User: A lone leucine sits among arginines at this site on a Microbacterium response regulator transcription factor. I have a 71-residue minibinder to go with it.

Target sequence: MGASSPMIAVVIDDDAAERSSVIEVLARAGLAVHSVSPATAVESVRRYSPVVTVLSIDIPDIPDTDGFEIARRIRAESATYLVVLSTRSAQSDVILGYQSGADCYMTKPLRPLELRARVEAMLRRARRS

Starting binder: MKDELEKFFDSMKIELFSLIENLDIDEGEEIFLKYYDQFEKFASENGYDPRAYDDDFEDLWDELMDRFRKR

This is the structural model for those sequences.
């Protein structure tokens, strides 16, 4: 019996430095990471069936689609643990994030250690099921 | 002499390891994150860089997880 393939994470984040930090956290957690564009986010989640998806909702180049809509579309098709990253910290925005299907809402600037802790907890829950 | 931020971190670390003796891993992670939040707030409110101990917190996380794995 060969080693099983690692569980998969999908990352949607247009900020290159932030994206690299997210990828590093997820890779250290043992996940195979696929970084994808906002335009392919929903299809990529469907394709890869990730255990964890990290979505930055601050997407300036798609004026007809907000990041919360992407989160809703992902949740409609997947049980992935969904971590939303956002510069928007108002309580109404946080509530909207959870209403859109987020399991975790993290305000920017990214706190890599918080992301690590949240992801590792999610992985333990996934392994128990 | 240790500065205020270092004293806060050291005190918190001692308290954390005492508390986890009676906690499961999920509870331990939750209280770890609570302490990380408290540290960041303390640092910010007192004019320190809240990220100054991120490497130390990563080491602390690794030690915490290792303790739970050895149970």
């Amino acid at each position: 019996m060969g080693a099983s393939s690692p569980m998969i994470a999908v990352v949607i984040d247009d900020d290159a430095a932030e994206r690299s930090s997210v990828i590093e956290v997820l890779a250290r957690a043992g996940l195979a990471v696929h970084s994808v564009s906002p335009a392919t986010a929903v299809e990529s989640v469907r394709r890869y069936s990730p255990v964890v998806t990290v979505l930055s909702i601050d997407i300036p180049d798609i004026p007809d689609t907000d990041g919360f809509e992407i989160a809703r579309r992902i949740r409609a098709e997947s049980a992935t643990y969904l971590v939303v990253l956002s510069t928007r910290s108002a309580q109404s925005d946080v509530i909207l994030g959870y209403q859109s299907g987020a399991d975790c809402y993290m305000t920017k600037p990214l706190r890599p250690l918080e992301l690590r802790a949240r992801v590792e907890a999610m992985l333990r829950r996934a392994r128990r099921s | 002499m240790k500065d205020e931020l270092e004293k806060f971190f050291d005190s918190m670390k001692i308290e954390l390891f005492s508390l986890i003796e009676n906690l499961d891993i999920d509870e331990g992670e939750e209280i770890f994150l609570k302490y990380y939040d408290q540290f960041e707030k303390f640092a910010s409110e007192n004019g320190y860089d809240p990220r100054a101990y991120d490497d130390d917190f990563e080491d602390l996380w690794d030690e915490l997880m290792d303790r739970f794995r050895k149970r």

How do they meet?

Expert: The binder's second and third helices surround that leucine, target L113, while its acidic side chains pair with target arginines, including R111, R116 and R124. All structures and binding effects here are predictions from computer models, not measurements. Each round is compared with the parent sequence, the best design up to then.

User: Does the binder gain or lose affinity with Y36E?

Expert: It loses predicted affinity. Y36, in the second helix, rests against target R111 and L113, and with glutamate there is no reliable binding pose. A charge suited to arginine apparently cannot replace the ring's packing.

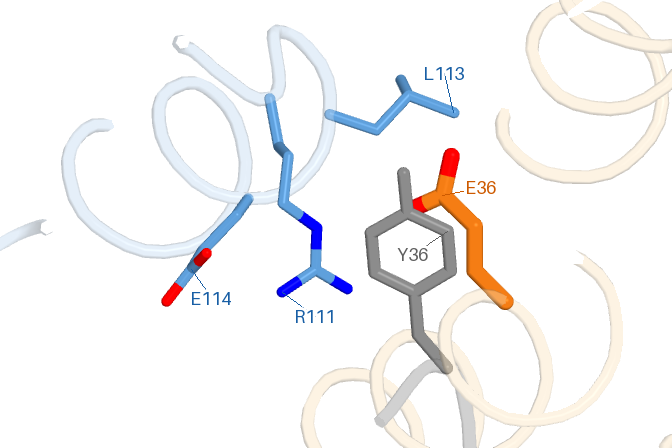
Y36E near target R111, L113 and E114, with the old side chain gray, the new one orange and target residues blue. Each close-up shows one of several predicted models, with close polar atoms joined by dashes; a bond that most other predictions lack is treated as absent in the text.

User: Would M65K leave binding unaffected?

Expert: Yes, predicted binding is essentially unchanged. M65, in the third helix, only grazes target R124. Lysine forms a salt bridge with target E120 but sits near the positive R116, which binder E58 now pairs with. Attraction and repulsion may cancel.

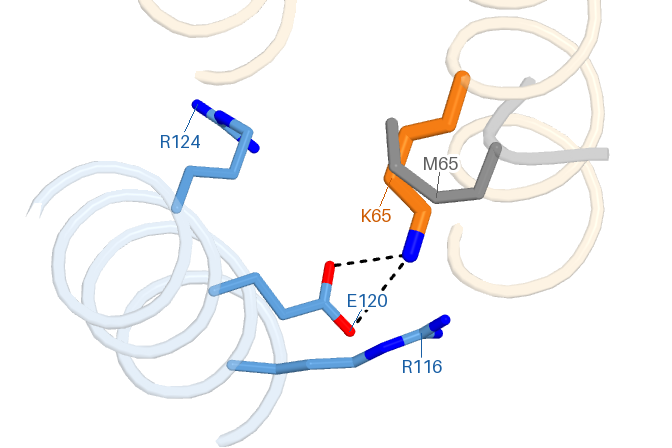
M65K with target R116, E120 and R124.

User: Does D37S improve recognition of the target?

Expert: No, predicted recognition stays level. This second-helix position trades a salt bridge to target R111 for a hydrogen bond, and binder W61 loses its hydrogen bond to target E120. The charge at 37 seems dispensable.

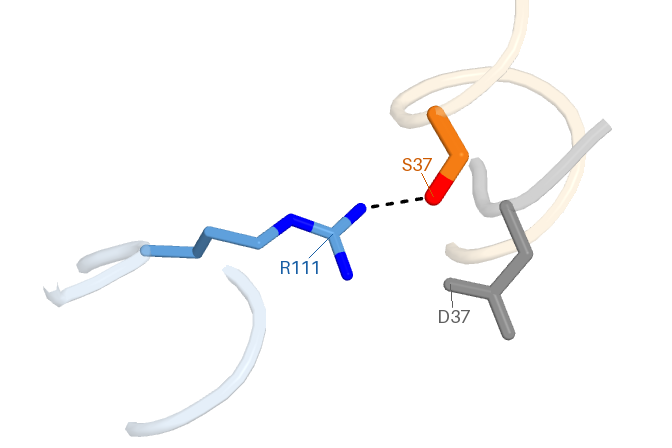
D37S beside target R111.

User: Is E58G worse at binding than the parent sequence?

Expert: No, it is predicted to be equivalent. In the third helix, E58 forms a salt bridge with target R28, whereas glycine merely brushes target L113 and R116. That bridge probably adds little.

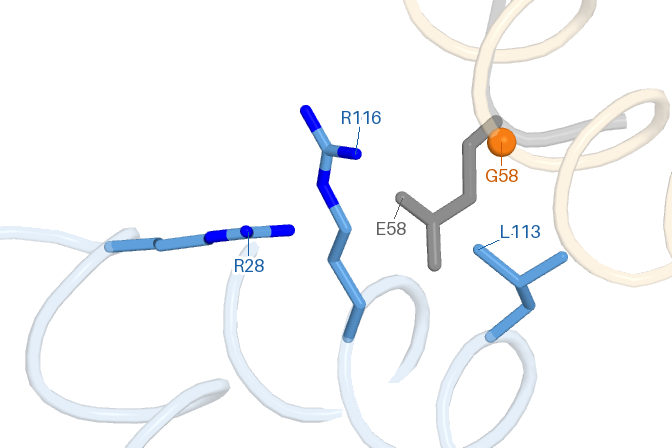
E58G with target R28, L113 and R116.

User: Does E6K gain or lose affinity?

Expert: It gains predicted affinity and joins the parent sequence. Position 6, in the first helix, makes no lasting target contact as either residue, so the contacts do not explain the gain.

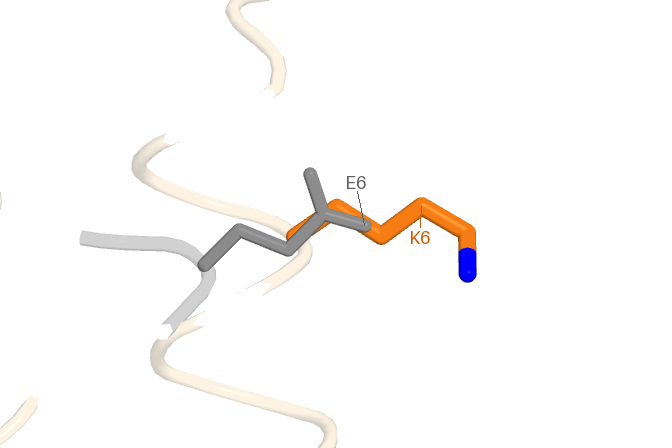
E6K, with no target residue close enough to draw.

User: Is it true that I25A would make no difference?

Expert: No, predicted binding drops, so isoleucine stays. Both side chains lie against target R124 from the second helix, but alanine presumably covers less of the arginine's hydrocarbon stem. Binder D26 gains a salt bridge to target R128 without making up the loss.

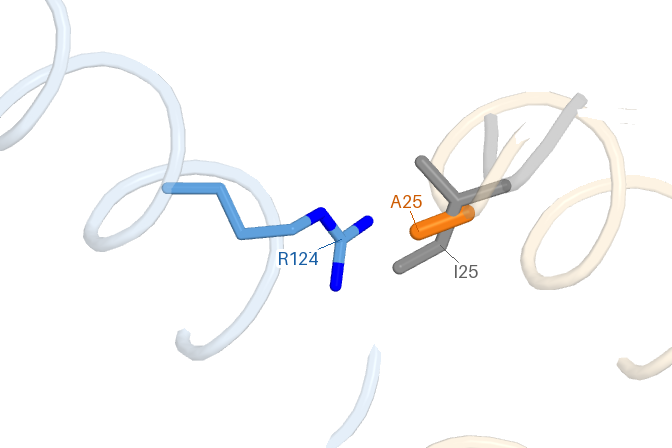
I25A beside target R124.

User: Does W61Y improve recognition?

Expert: Yes, predicted recognition improves greatly, and the parent sequence now carries E6K+W61Y. From the third helix, tryptophan lies across target R116, A117 and E120, hydrogen-bonding to the last. Tyrosine gives up E120, keeps R116 and A117, and reaches L113. The smaller ring may fit this nonpolar patch better.

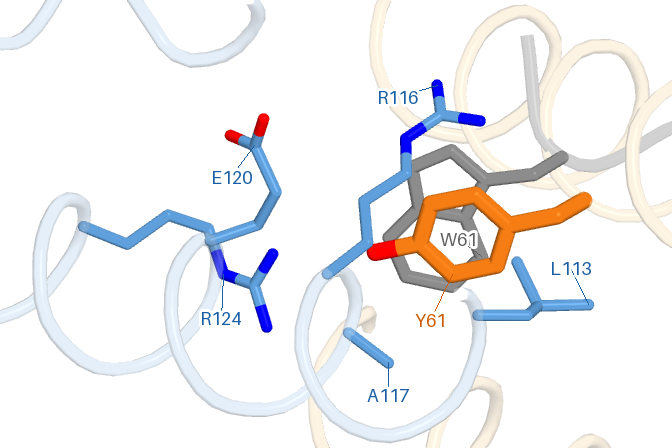
W61Y with target L113, R116, A117, E120 and R124.

User: Is E40H a worse binder than the parent sequence?

Expert: Yes, it is predicted to be worse. E40, in the second helix, forms a salt bridge with target R111, while histidine only leans on it. Binder R51 no longer sits close to that like charge, but losing the acid seems to matter more.

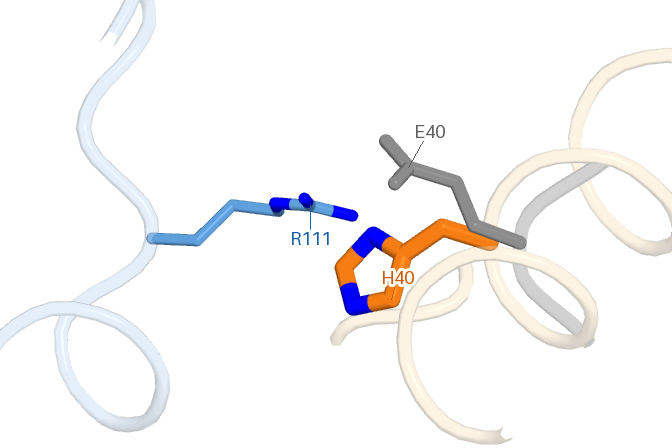
E40H beside target R111.

User: Which way does affinity move with E29K?

Expert: Predicted affinity falls sharply. E29, in the second helix, touches target A117 and pairs with R124. Lysine yields no dependable pose, plausibly because it brings a long, positive side chain up to that arginine.

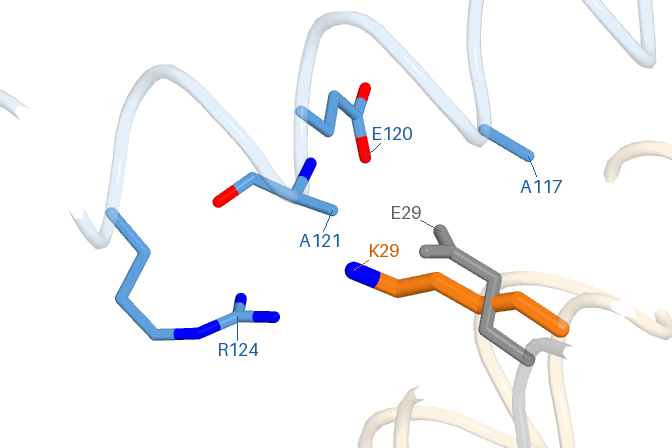
E29K with target A117, E120, A121 and R124.

User: Would F32D leave binding as it is?

Expert: No, predicted binding drops steeply. F32 presses on target L113 from the second helix, and with aspartate the complex cannot be modelled confidently. Swapping a nonpolar ring for a charge beside leucine is probably costly.

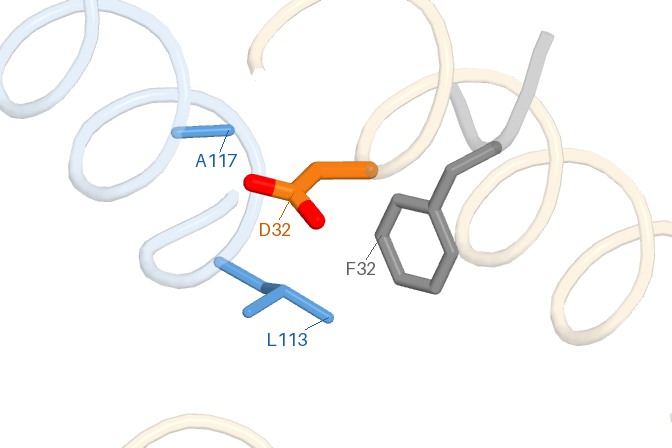
F32D with target L113 and A117.

User: Does L33F give better recognition?

Expert: No, predicted recognition is much worse. L33, also in the second helix, nestles against target E114, A117 and R118. Phenylalanine picks up L113 but loses R118, and binder E29 comes off A117. The ring may be too bulky for this space.

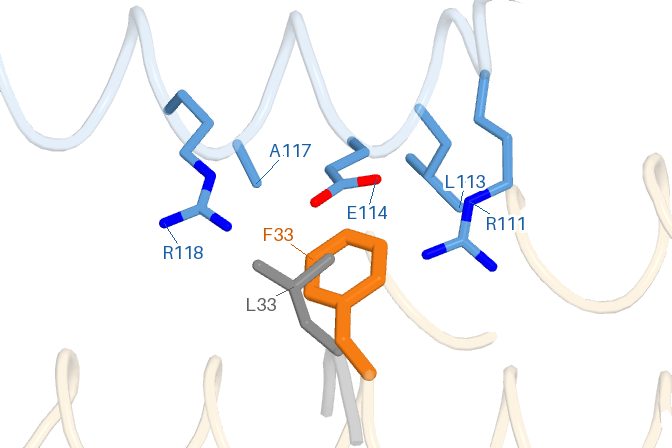
L33F with target R111, L113, E114, A117 and R118.

User: Does D26G bind worse than the parent sequence?

Expert: Yes, far worse in the predictions. D26 forms a salt bridge with target R124, which glycine hardly reaches. The lost charge is a likely cause, though glycine may also loosen the second helix.

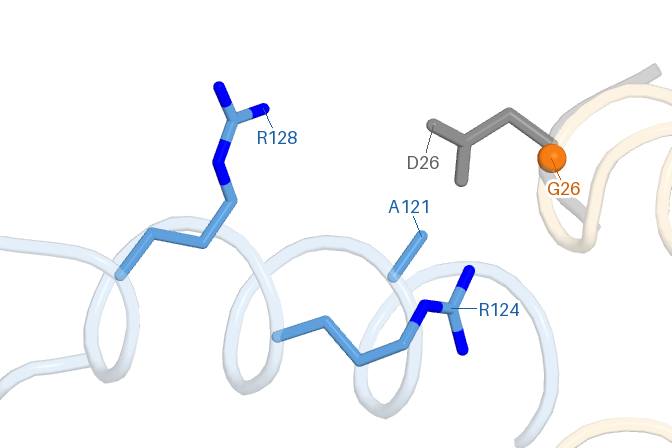
D26G with target A121, R124 and R128.

User: Does I25V gain or lose affinity?

Expert: Neither; predicted affinity holds, and the parent sequence keeps isoleucine. Valine also rests on target R124. Given the loss with alanine, a branched nonpolar side chain seems to supply enough cover.

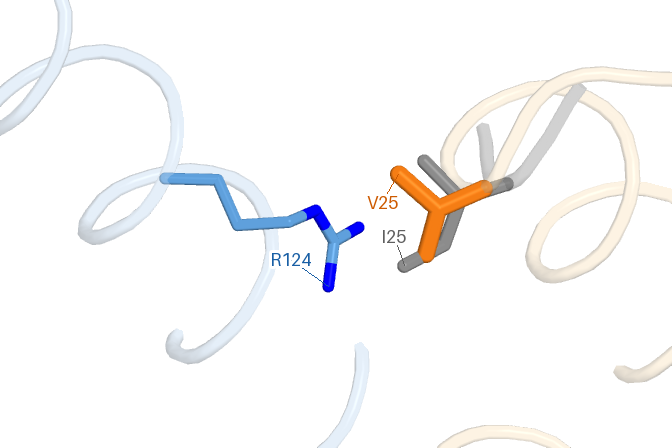
I25V beside target R124.

User: Is binding unaffected by F57S?

Expert: No, predicted binding drops. In the parent sequence, this third-helix phenylalanine only skims target L113, as does serine, and the mutation takes binder R51 away from target R111. These contacts do not explain the loss; perhaps the ring supports the binder's own fold.

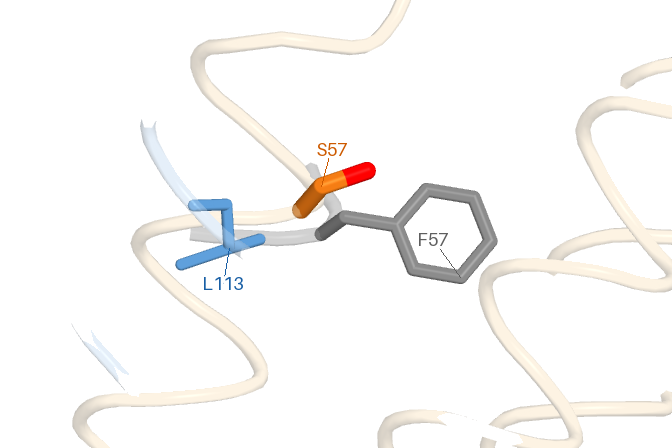
F57S beside target L113.

User: Does E29T improve recognition?

Expert: Yes, predicted recognition improves, and E29T enters the parent sequence. Threonine keeps the contact with target A117 and replaces the R124 salt bridge with a hydrogen bond. Binder Y61 also gains packing and a hydrogen bond with target E120. Position 29 thus appears not to need a charge, and a short polar side chain may let the helices settle better.

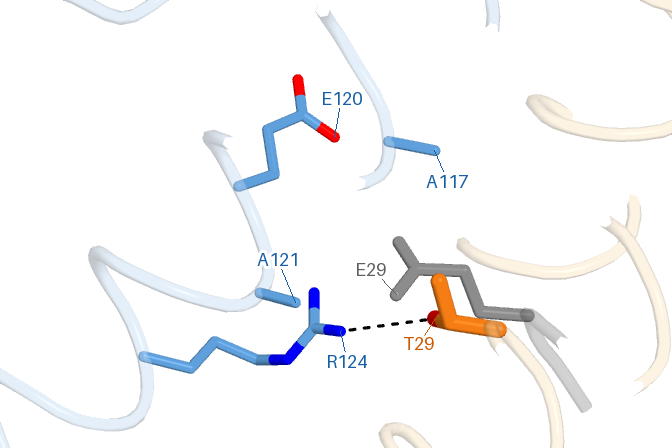
E29T with target A117, E120, A121 and R124.

User: Is Y36I worse than the parent sequence?

Expert: Yes, its predicted binding is weaker. Isoleucine still touches target R111 and L113, but binder E58 loses its packing against L113. Since glutamate also loses here, the broad aromatic ring may be what counts.

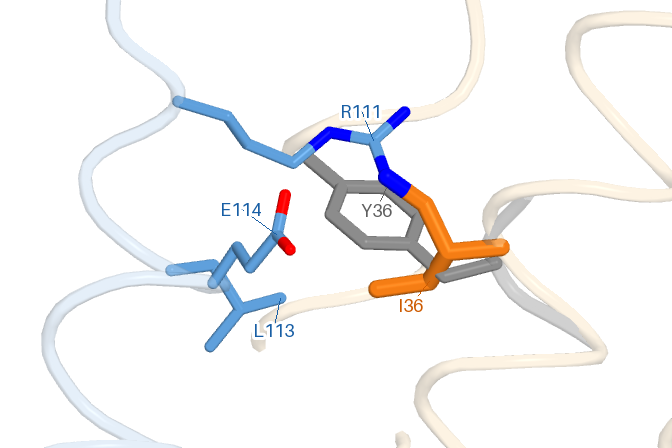
Y36I with target R111, L113 and E114.

User: Does E40D gain or lose affinity?

Expert: Neither, according to the predictions, so glutamate stays. The shorter acid retains the salt bridge to target R111. Alongside the histidine result, this suggests that charge matters more than length.

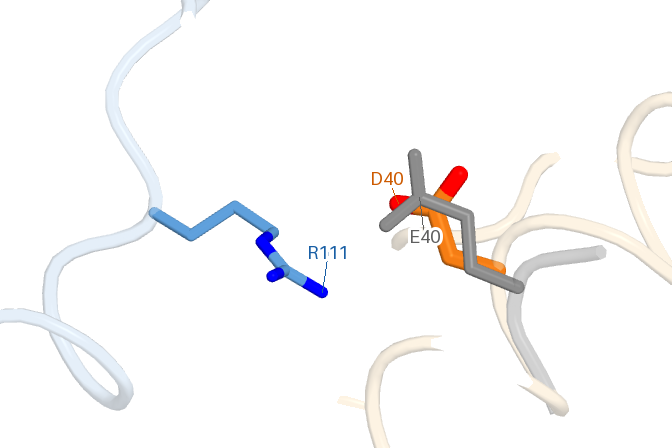
E40D beside target R111.

User: Would D37F leave binding unaffected?

Expert: Yes, predicted binding is about the same, and aspartate stays. Phenylalanine replaces the salt bridge to target R111 with packing against R111 and E114. Serine is tolerated too, perhaps because binder E40 already supplies a partner for that arginine.

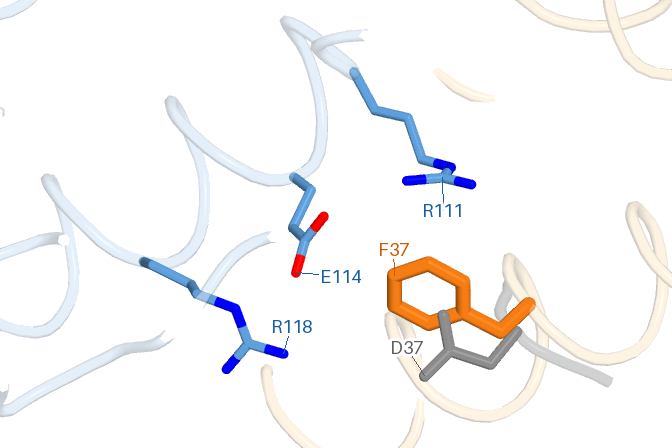
D37F with target R111, E114 and R118.

User: Which design is best overall?

Expert: E6K+W61Y+E29T, which has a confidently modelled interface and is predicted to bind far better than the starting design.

Final sequence: MKDELKKFFDSMKIELFSLIENLDIDEGTEIFLKYYDQFEKFASENGYDPRAYDDDFEDLYDELMDRFRKR

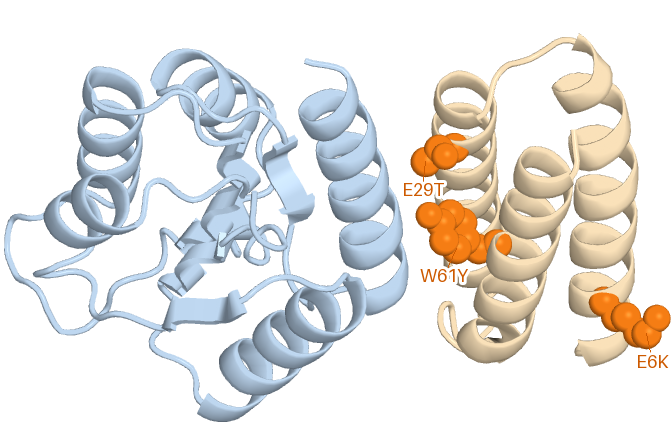
The final complex, with the target pale blue, the binder pale orange and side chains that differ from the start as orange spheres.

User: What does this target want from a binder?

Expert: The predictions favor a close nonpolar fit around target L113 and A117. On the binder, that means aromatic rings at 32 and 36, leucine at 33, and tyrosine over tryptophan at 61.

Around that patch, they favor partners for the target's arginines. R124 is best served by a branched nonpolar residue at 25, aspartate at 26 and threonine at 29, and R111 by either acid at 40. Binder D62 pairs with target R116 but is untested. K6 and F57 are favored for reasons the contacts leave open, while 37, 58 and 65 tolerate the substitutions tried.

The predictions argue against acids at 32 or 36, a bulky ring at 33, lysine at 29, alanine at 25, and giving up the acids at 26 or 40.